Side-chain choices for a minibinder against a DUF6457 domain protein

The starting design is a 63-residue minibinder with three helices, set against a mostly helical, nonpolar surface of a DUF6457 domain-containing protein from Actinomycetes. Its first helix supplies most of the interface, with smaller contributions from the other helices and a loop. All structures and binding effects described here are predicted by computation, and none has been measured.

Target sequence: MTVLDDWVTAACAELGLDPGQVPVPAVLDLARDVAHQVLRPGAPVTAYLLGLAVGRGADPAATAARLSELAGTWPVELGGDPHPRSDPDGPVRD

Starting binder sequence: SPGILIMYLAGYLVGNAKNLTARTVRTFIRMLERMLKDGDKEVEPSVLRHFIRELKKVLKAKQ

This is the structural model for those sequences.
């Protein structure tokens, strides 16, 4: 919490960014959505892709929302779920 | 999580690379190398190594 804020502040200072401009909740929420709905290693990759888009001029909130929507409709079997639940055996415990 | 936010910033640097200094890129590479050494729970080592390599290419282009 405070340590994360300190790190973000320091990194932004080095990058010439205002730490208030870093869309922390949007990034973390998007990463969580991807990890759970696509595949866990995809979360850091998608965070990178959001940053890439924003660095090129895209709106952070709108872009994160679009990526989260894509994750929510992503075919689980196609993406290969790195967080296997007990779904292959059917319902084990709800 | 710091690892996820670090990855966001890595992408931002690459997307905005024409406005970045070699010093800034070097600093970020060091942050990623520390994460790789310490073993971040959310970002796998292979992902970290990939982005370290990409940022090193950006650094070389600026020097």
């Amino acid at each position: 919490m405070t340590v994360l804020d300190d790190w973000v502040t320091a990194a932004c200072a080095e990058l010439g960014l205002d730490p208030g401009q870093v869309p922390v909740p949007a990034v973390l929420d998007l990463a969580r959505d991807v990890a759970h709905q696509v595949l866990r290693p995809g979360a850091p990759v998608t965070a990178y892709l959001l940053g890439l888009a924003v660095g090129r001029g895209a709106d952070p909130a709108a872009t994160a929302a679009r990526l989260s929507e894509l994750a929510g409709t992503w075919p689980v079997e196609l993406g290969g779920d790195p967080h296997p639940r007990s779904d292959p055996d059917g319902p084990v415990r709800d | 999580s710091p690892g996820i936010l670090i990855m966001y910033l890595a992408g931002y640097l690459v997307g905005n690379a024409k406005n970045l200094t070699a010093r800034t890129v070097r600093t970020f590479i060091r942050m990623l190398e520390r994460m790789l050494k310490d073993g971040d729970k959310e970002v796998e080592p292979s992902v970290l190594r990939h982005f370290i390599r990409e940022l090193k290419k950006v650094l070389k282009a600026k020097q």

On the binder's first helix, Ile4, Leu5 and Tyr8 spread over a patch that includes target Val27, Leu28, Pro44 and Ala47, while binder Gly11 and Tyr12 form backbone hydrogen bonds with target Leu52 and Gly51. The second helix meets target Trp7, Ala11, Glu14 and Leu15, and the third reaches target Tyr48. Each candidate carries one edit to the binder and is compared with the parent, the best design so far. Only an edit that ranks higher is carried forward.

Tyr8Phe, in the first helix, ranks about level with the parent. Without its hydroxyl, the ring still lies against target Val22, Pro23, Val27, Leu50 and Gly51, and it trades Ala47 for Val54. The aromatic ring therefore seems to do most of the work here.

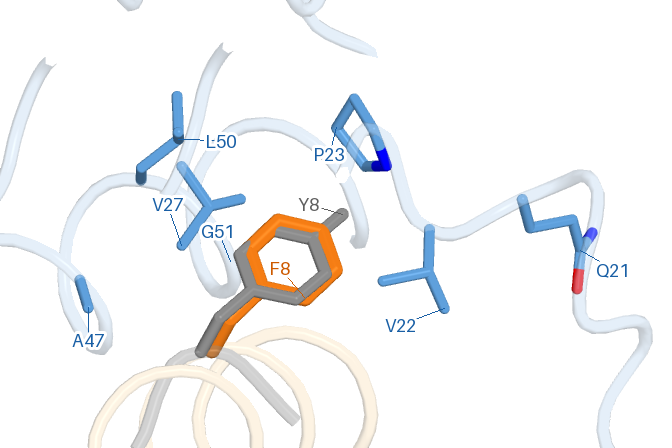
Tyr8Phe, with the old side chain in gray, the new one in orange, and target residues including Val22, Val27 and Leu50 in blue. The close-ups each come from a single predicted structure, whose polar contacts are dashed; the text follows the consensus of the predictions, so the two can differ.

Asn16Asp leaves the ranking essentially unchanged. Both side chains touch target Gly55 from the far end of the first helix. They are nearly the same shape, and the added negative charge appears to matter little at this spot.

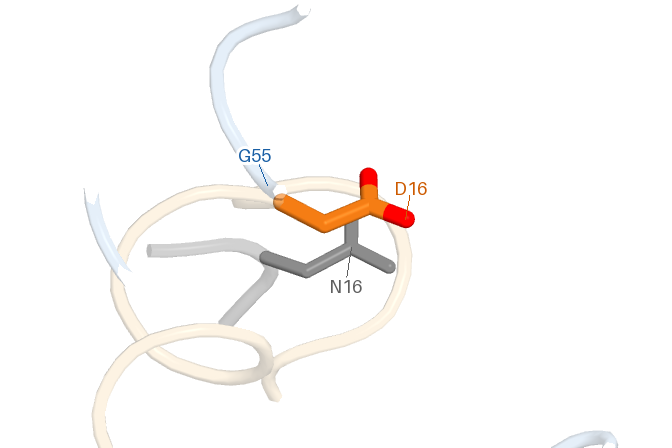
Asn16Asp beside target Gly55.

The loop edit Glu44Ser also ranks alongside the parent. Neither glutamate nor serine holds a lasting contact with the target, so exchanging one polar side chain for a shorter one has little to disturb.

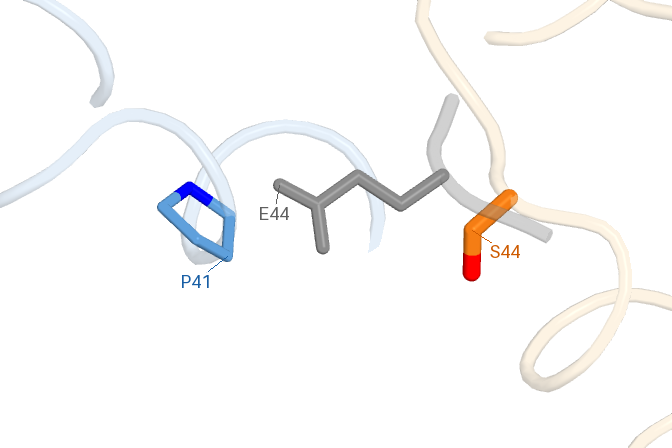
Glu44Ser, shown with target Pro41.

With Phe51Trp, in the third helix, the candidate ranks neither clearly higher nor lower. Tryptophan rests against target Tyr48 just as phenylalanine does. The larger ring finds no further partner, and contacts elsewhere show a mix of gains and losses.

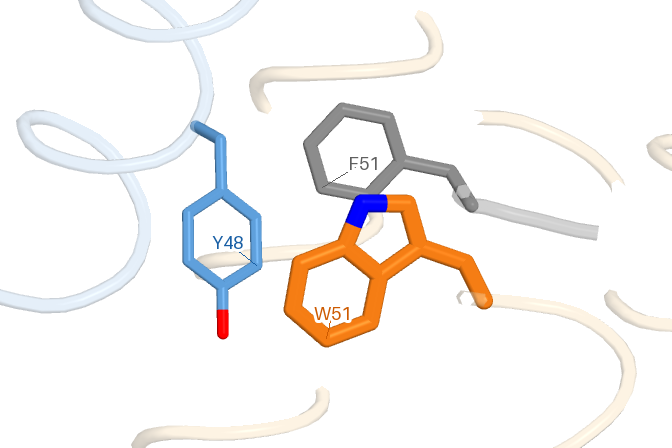
Phe51Trp next to target Tyr48.

Ile4Thr makes no real difference to the rank. Isoleucine reaches from the first helix to target Leu28, Ala31, Ala43 and Pro44, whereas the smaller, more polar threonine keeps only Leu28. The contacts do not explain why this loss is tolerated, a reminder that a well-connected residue need not be essential.

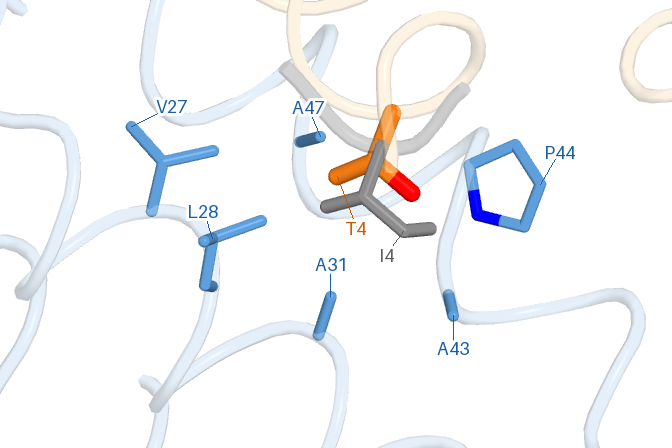
Ile4Thr among target Leu28, Ala31, Ala43 and Pro44.

Ile6Met ranks higher and becomes the new parent. This first-helix position touches target Trp7 before and after the edit. Around it, binder Pro2 and Leu5 now reach that tryptophan while binder Met31 leaves it, and binder Thr27 gains target Leu15 as binder Leu13 loses it. Flexible, unbranched methionine may fit the broad indole ring more easily than isoleucine, although similar surrounding shifts occur in candidates that gain nothing.

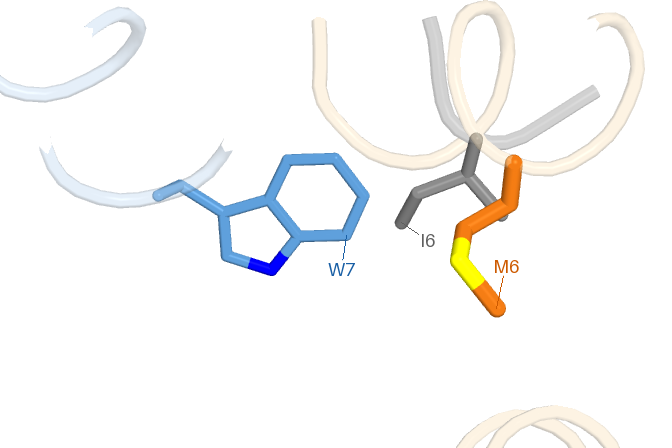
Ile6Met against target Trp7.

Tyr12Lys ranks lower than this parent. The backbone hydrogen bond from the first helix to target Gly51 survives, as do contacts with target Gly51 and Val54. Lysine loses target Gly55, however, and binder Ala10 parts from target Tyr48. Glycines leave a flat stretch on a helix, which a ring probably covers better than a narrow, charged chain.

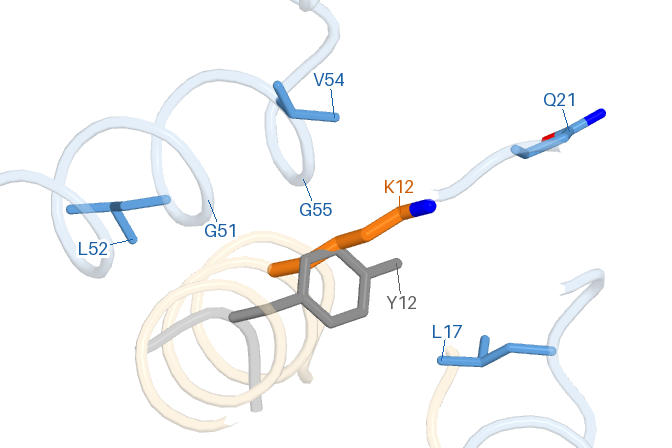
Tyr12Lys near target Gly51, Val54 and Gly55.

The candidate carrying Leu5Phe ranks lower too. Phenylalanine keeps target Leu4, Val24, Val27 and Leu28 and exchanges Trp7 for Val8, so its own contacts look adequate. The losses fall elsewhere: binder Pro2, Ile4 and Thr27 separate from target Leu4, Leu28 and Glu14, respectively. The bulkier ring may prop the start of the first helix away from the surface.

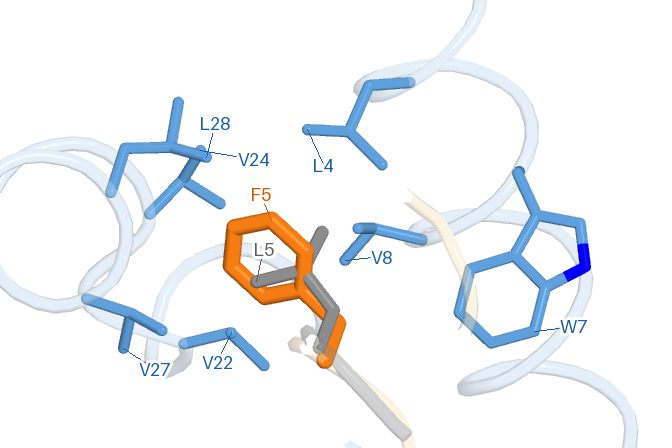
Leu5Phe amid target Leu4, Val8, Val24, Val27 and Leu28.

Phe51Ala ranks far higher, and the edit joins Ile6Met in the parent. Alanine only grazes target Tyr48, where phenylalanine makes full contact, but binder Met7 now reaches that tyrosine and binder Val47 meets target Val45. A plausible reading is that a large ring at position 51 acts as a spacer, and removing it lets the neighbors settle closer. That would also fit the lack of benefit from tryptophan.

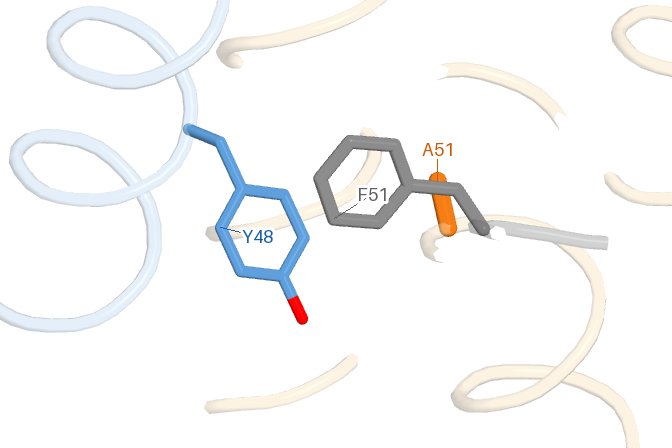
Phe51Ala beside target Tyr48.

Tyr8Phe, tried again on the updated parent, ranks about the same and is not kept. Phenylalanine retains all of the tyrosine's partners, this time including target Ala47, and adds target Val54. The hydroxyl looks dispensable in both backgrounds.

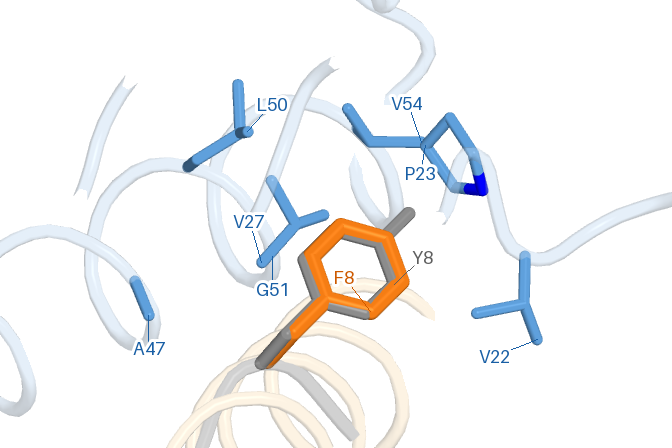
Tyr8Phe with target Val22, Pro23, Val27, Ala47, Leu50 and Val54.

Tyr8Ile, at the same position, ranks far lower. Isoleucine holds target Val27 and Ala47 but gives up Val22, Pro23, Leu50 and Gly51, and binder Pro2, Ile4 and Leu5 each lose a partner despite some gains elsewhere. Set beside the phenylalanine results, this suggests that being nonpolar is not enough: the site calls for the reach and flat face of an aromatic ring.

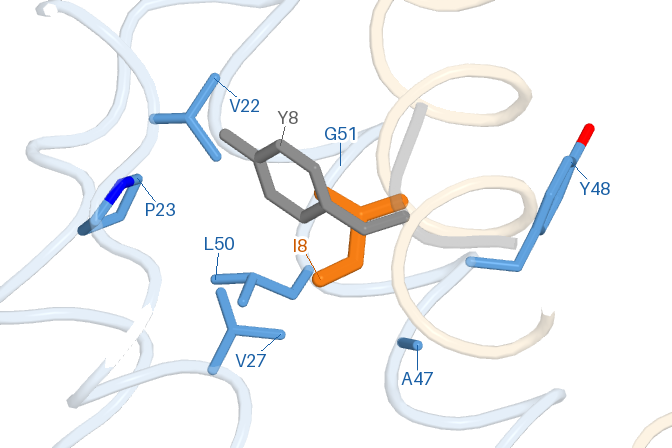
Tyr8Ile among target Val22, Pro23, Val27, Ala47 and Leu50.

Gly11Met sends the rank much lower. In the parent, this first-helix glycine makes a backbone hydrogen bond with target Leu52. With methionine, the binder cannot be placed reliably on the target, so there are no new contacts to read. The likely cause is that the backbones approach too closely to admit a long side chain.

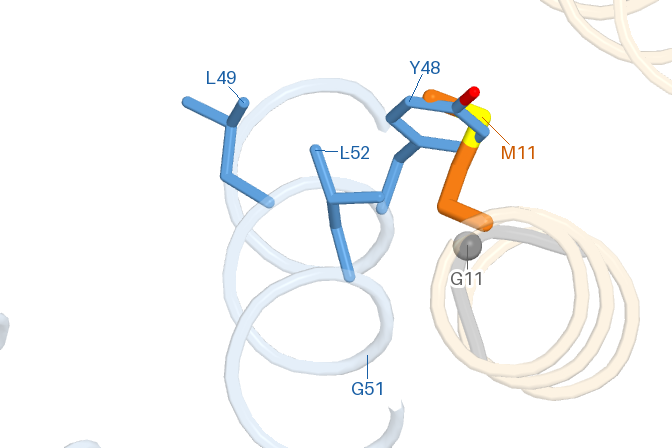
Gly11Met laid onto the parent's pose, with target Tyr48, Leu49, Gly51 and Leu52.

Phe28Ala, in the second helix, ranks higher and is carried forward. The parent's phenylalanine leans on target Leu15, which alanine scarcely reaches. In exchange, binder Leu13 regains that leucine, and binder Ala51 comes into steady contact with target Tyr48. As at position 51, trimming a ring on a flanking helix seems to let the rest of the binder sit more snugly.

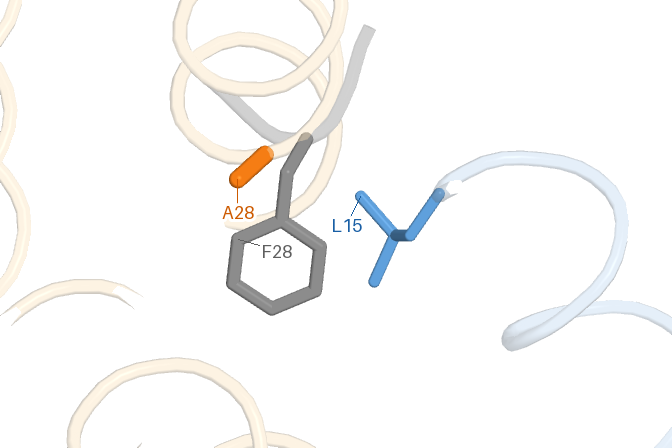
Phe28Ala next to target Leu15.

Pro2Leu roughly ties with the new parent. Either residue touches target Leu4 and Trp7 from the start of the first helix, and an added contact between binder Tyr12 and target Leu17 brings no evident advantage. The position appears to accept both nonpolar shapes.

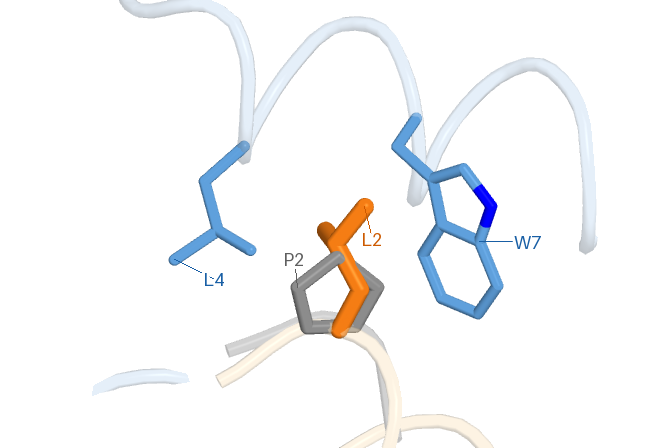
Pro2Leu beside target Leu4 and Trp7.

A far lower rank follows from Met7Trp. The binder's methionine spans target Pro44 and Tyr48, whereas tryptophan keeps only Pro44. The start of the first helix also loosens, with binder Pro2 losing target Leu4 and Trp7 and binder Leu5 losing target Leu4. The rigid indole is probably too wide for a space that a slender methionine can thread.

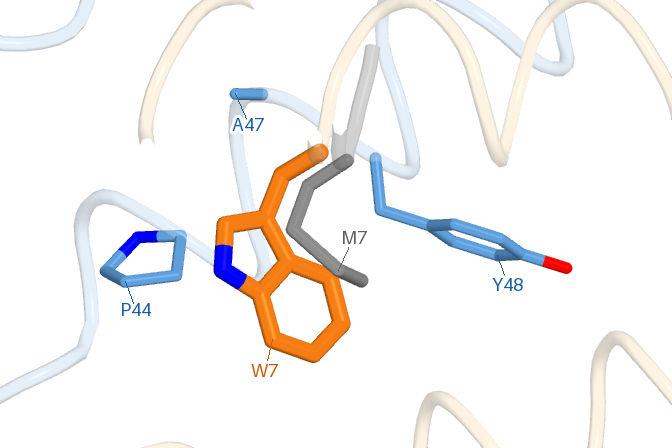
Met7Trp with target Pro44, Ala47 and Tyr48.

Gly11Tyr ranks far lower than the parent. As with methionine, no dependable arrangement of the complex emerges, so the fate of the backbone hydrogen bond to target Leu52 is unknown. A flexible chain and an aromatic ring fare alike here, which points to a lack of room.

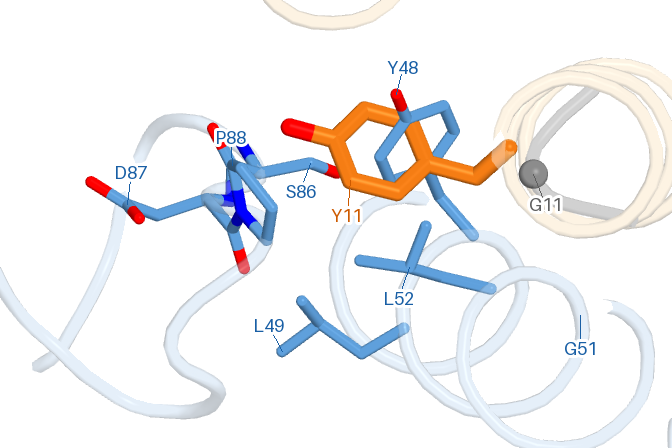
Gly11Tyr laid onto the parent's pose, near target Tyr48, Leu49, Gly51 and Leu52.

With Thr27Lys, in the second helix, the candidate ranks much lower. Threonine sits against target Glu14 and Leu15. Lysine might be expected to pair with the glutamate, yet it hardly brushes either residue. Across the interface, binder Met7, Val43 and Val47 lose target Tyr48, Pro44 and Val45, respectively, and other contacts form instead. Replacing the compact threonine may shift how the whole binder sits.

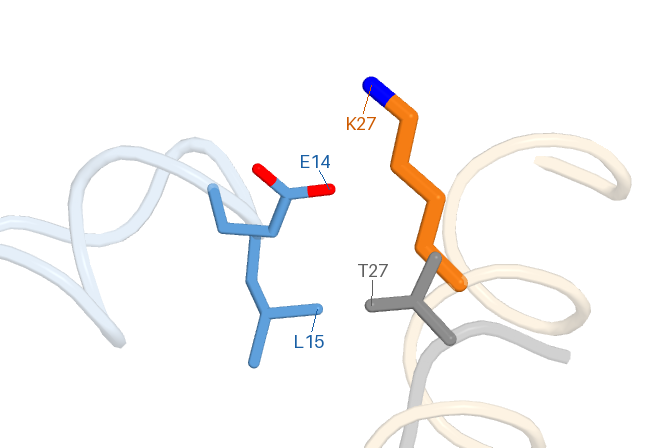
Thr27Lys beside target Glu14 and Leu15.

Leu5Trp likewise ranks far lower. Leucine nestles among target Leu4, Val24, Val27 and Leu28, but tryptophan retains only Val24, and binder Met7 and Val43 come away from target Tyr48 and Pro44. Together with the milder setback from phenylalanine, this suggests a hollow sized for leucine that copes worse as the side chain grows.

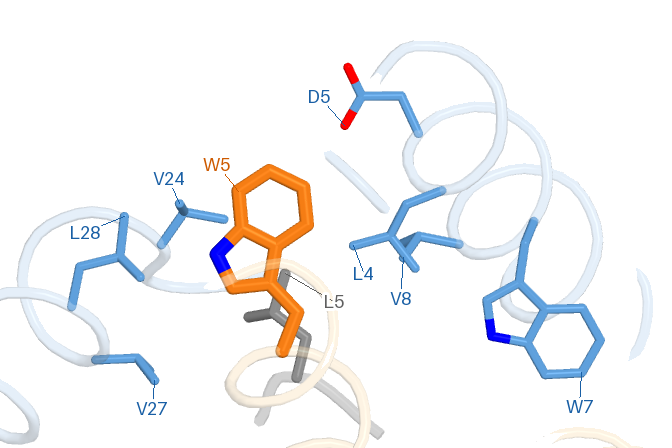
Leu5Trp amid target Leu4, Trp7, Val24, Val27 and Leu28.

Glu44Leu ranks much lower, and the parent stands. Glutamate only skims target Pro41, while leucine takes up target Pro44 and binder Val43 loses it. Binder Met7 and Val47 also leave target Tyr48 and Val45, and a new salt bridge from binder Arg34 to target Glu14 does not make up the difference. Since serine is tolerated here in the starting design, the trouble is probably less the lost charge than a nonpolar side chain drawing the loop into a competing arrangement.

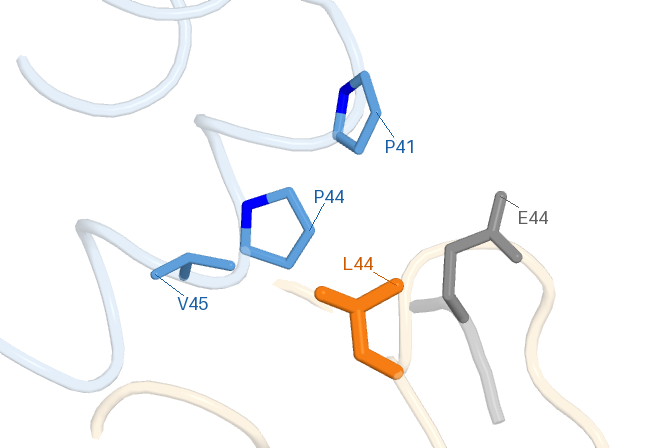
Glu44Leu with target Pro41, Pro44 and Val45.

The best design overall combines Ile6Met, Phe28Ala and Phe51Ala. It ranks far higher than the starting design, and its interface is predicted with confidence.

Final binder sequence: SPGILMMYLAGYLVGNAKNLTARTVRTAIRMLERMLKDGDKEVEPSVLRHAIRELKKVLKAKQ

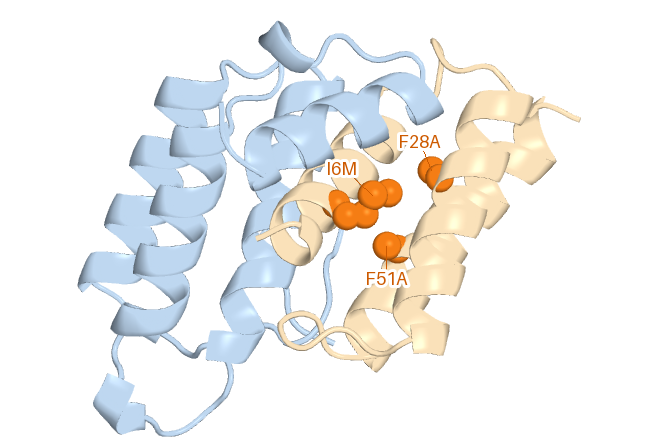
The whole final complex, with the target in pale blue, the binder in pale orange and the side chains that differ from the start as orange spheres.

Against this target, the predictions favor a largely nonpolar first helix that lies close enough for its backbone to hydrogen bond with target Gly51 and Leu52. On the binder, that means glycine at position 11, an aromatic ring at 8 (tyrosine or phenylalanine), and tyrosine over lysine at 12. Leucine suits position 5, and flexible methionines suit position 6, against target Trp7, and position 7, between target Pro44 and Tyr48. Binder positions 2, 4 and 16 each tolerate the one alternative tried.

Around that helix, the predictions favor small side chains that leave it room: alanine at binder positions 28 and 51, facing target Leu15 and Tyr48, and threonine at 27. Loop position 44 is best left polar. The choices to avoid for predicted binding are large residues at 11, aromatic rings at 5, tryptophan at 7, isoleucine at 8, lysine at 12 or 27, and leucine at 44. On this surface, a side chain is best judged by the contacts it allows its neighbors to make as well as by its own.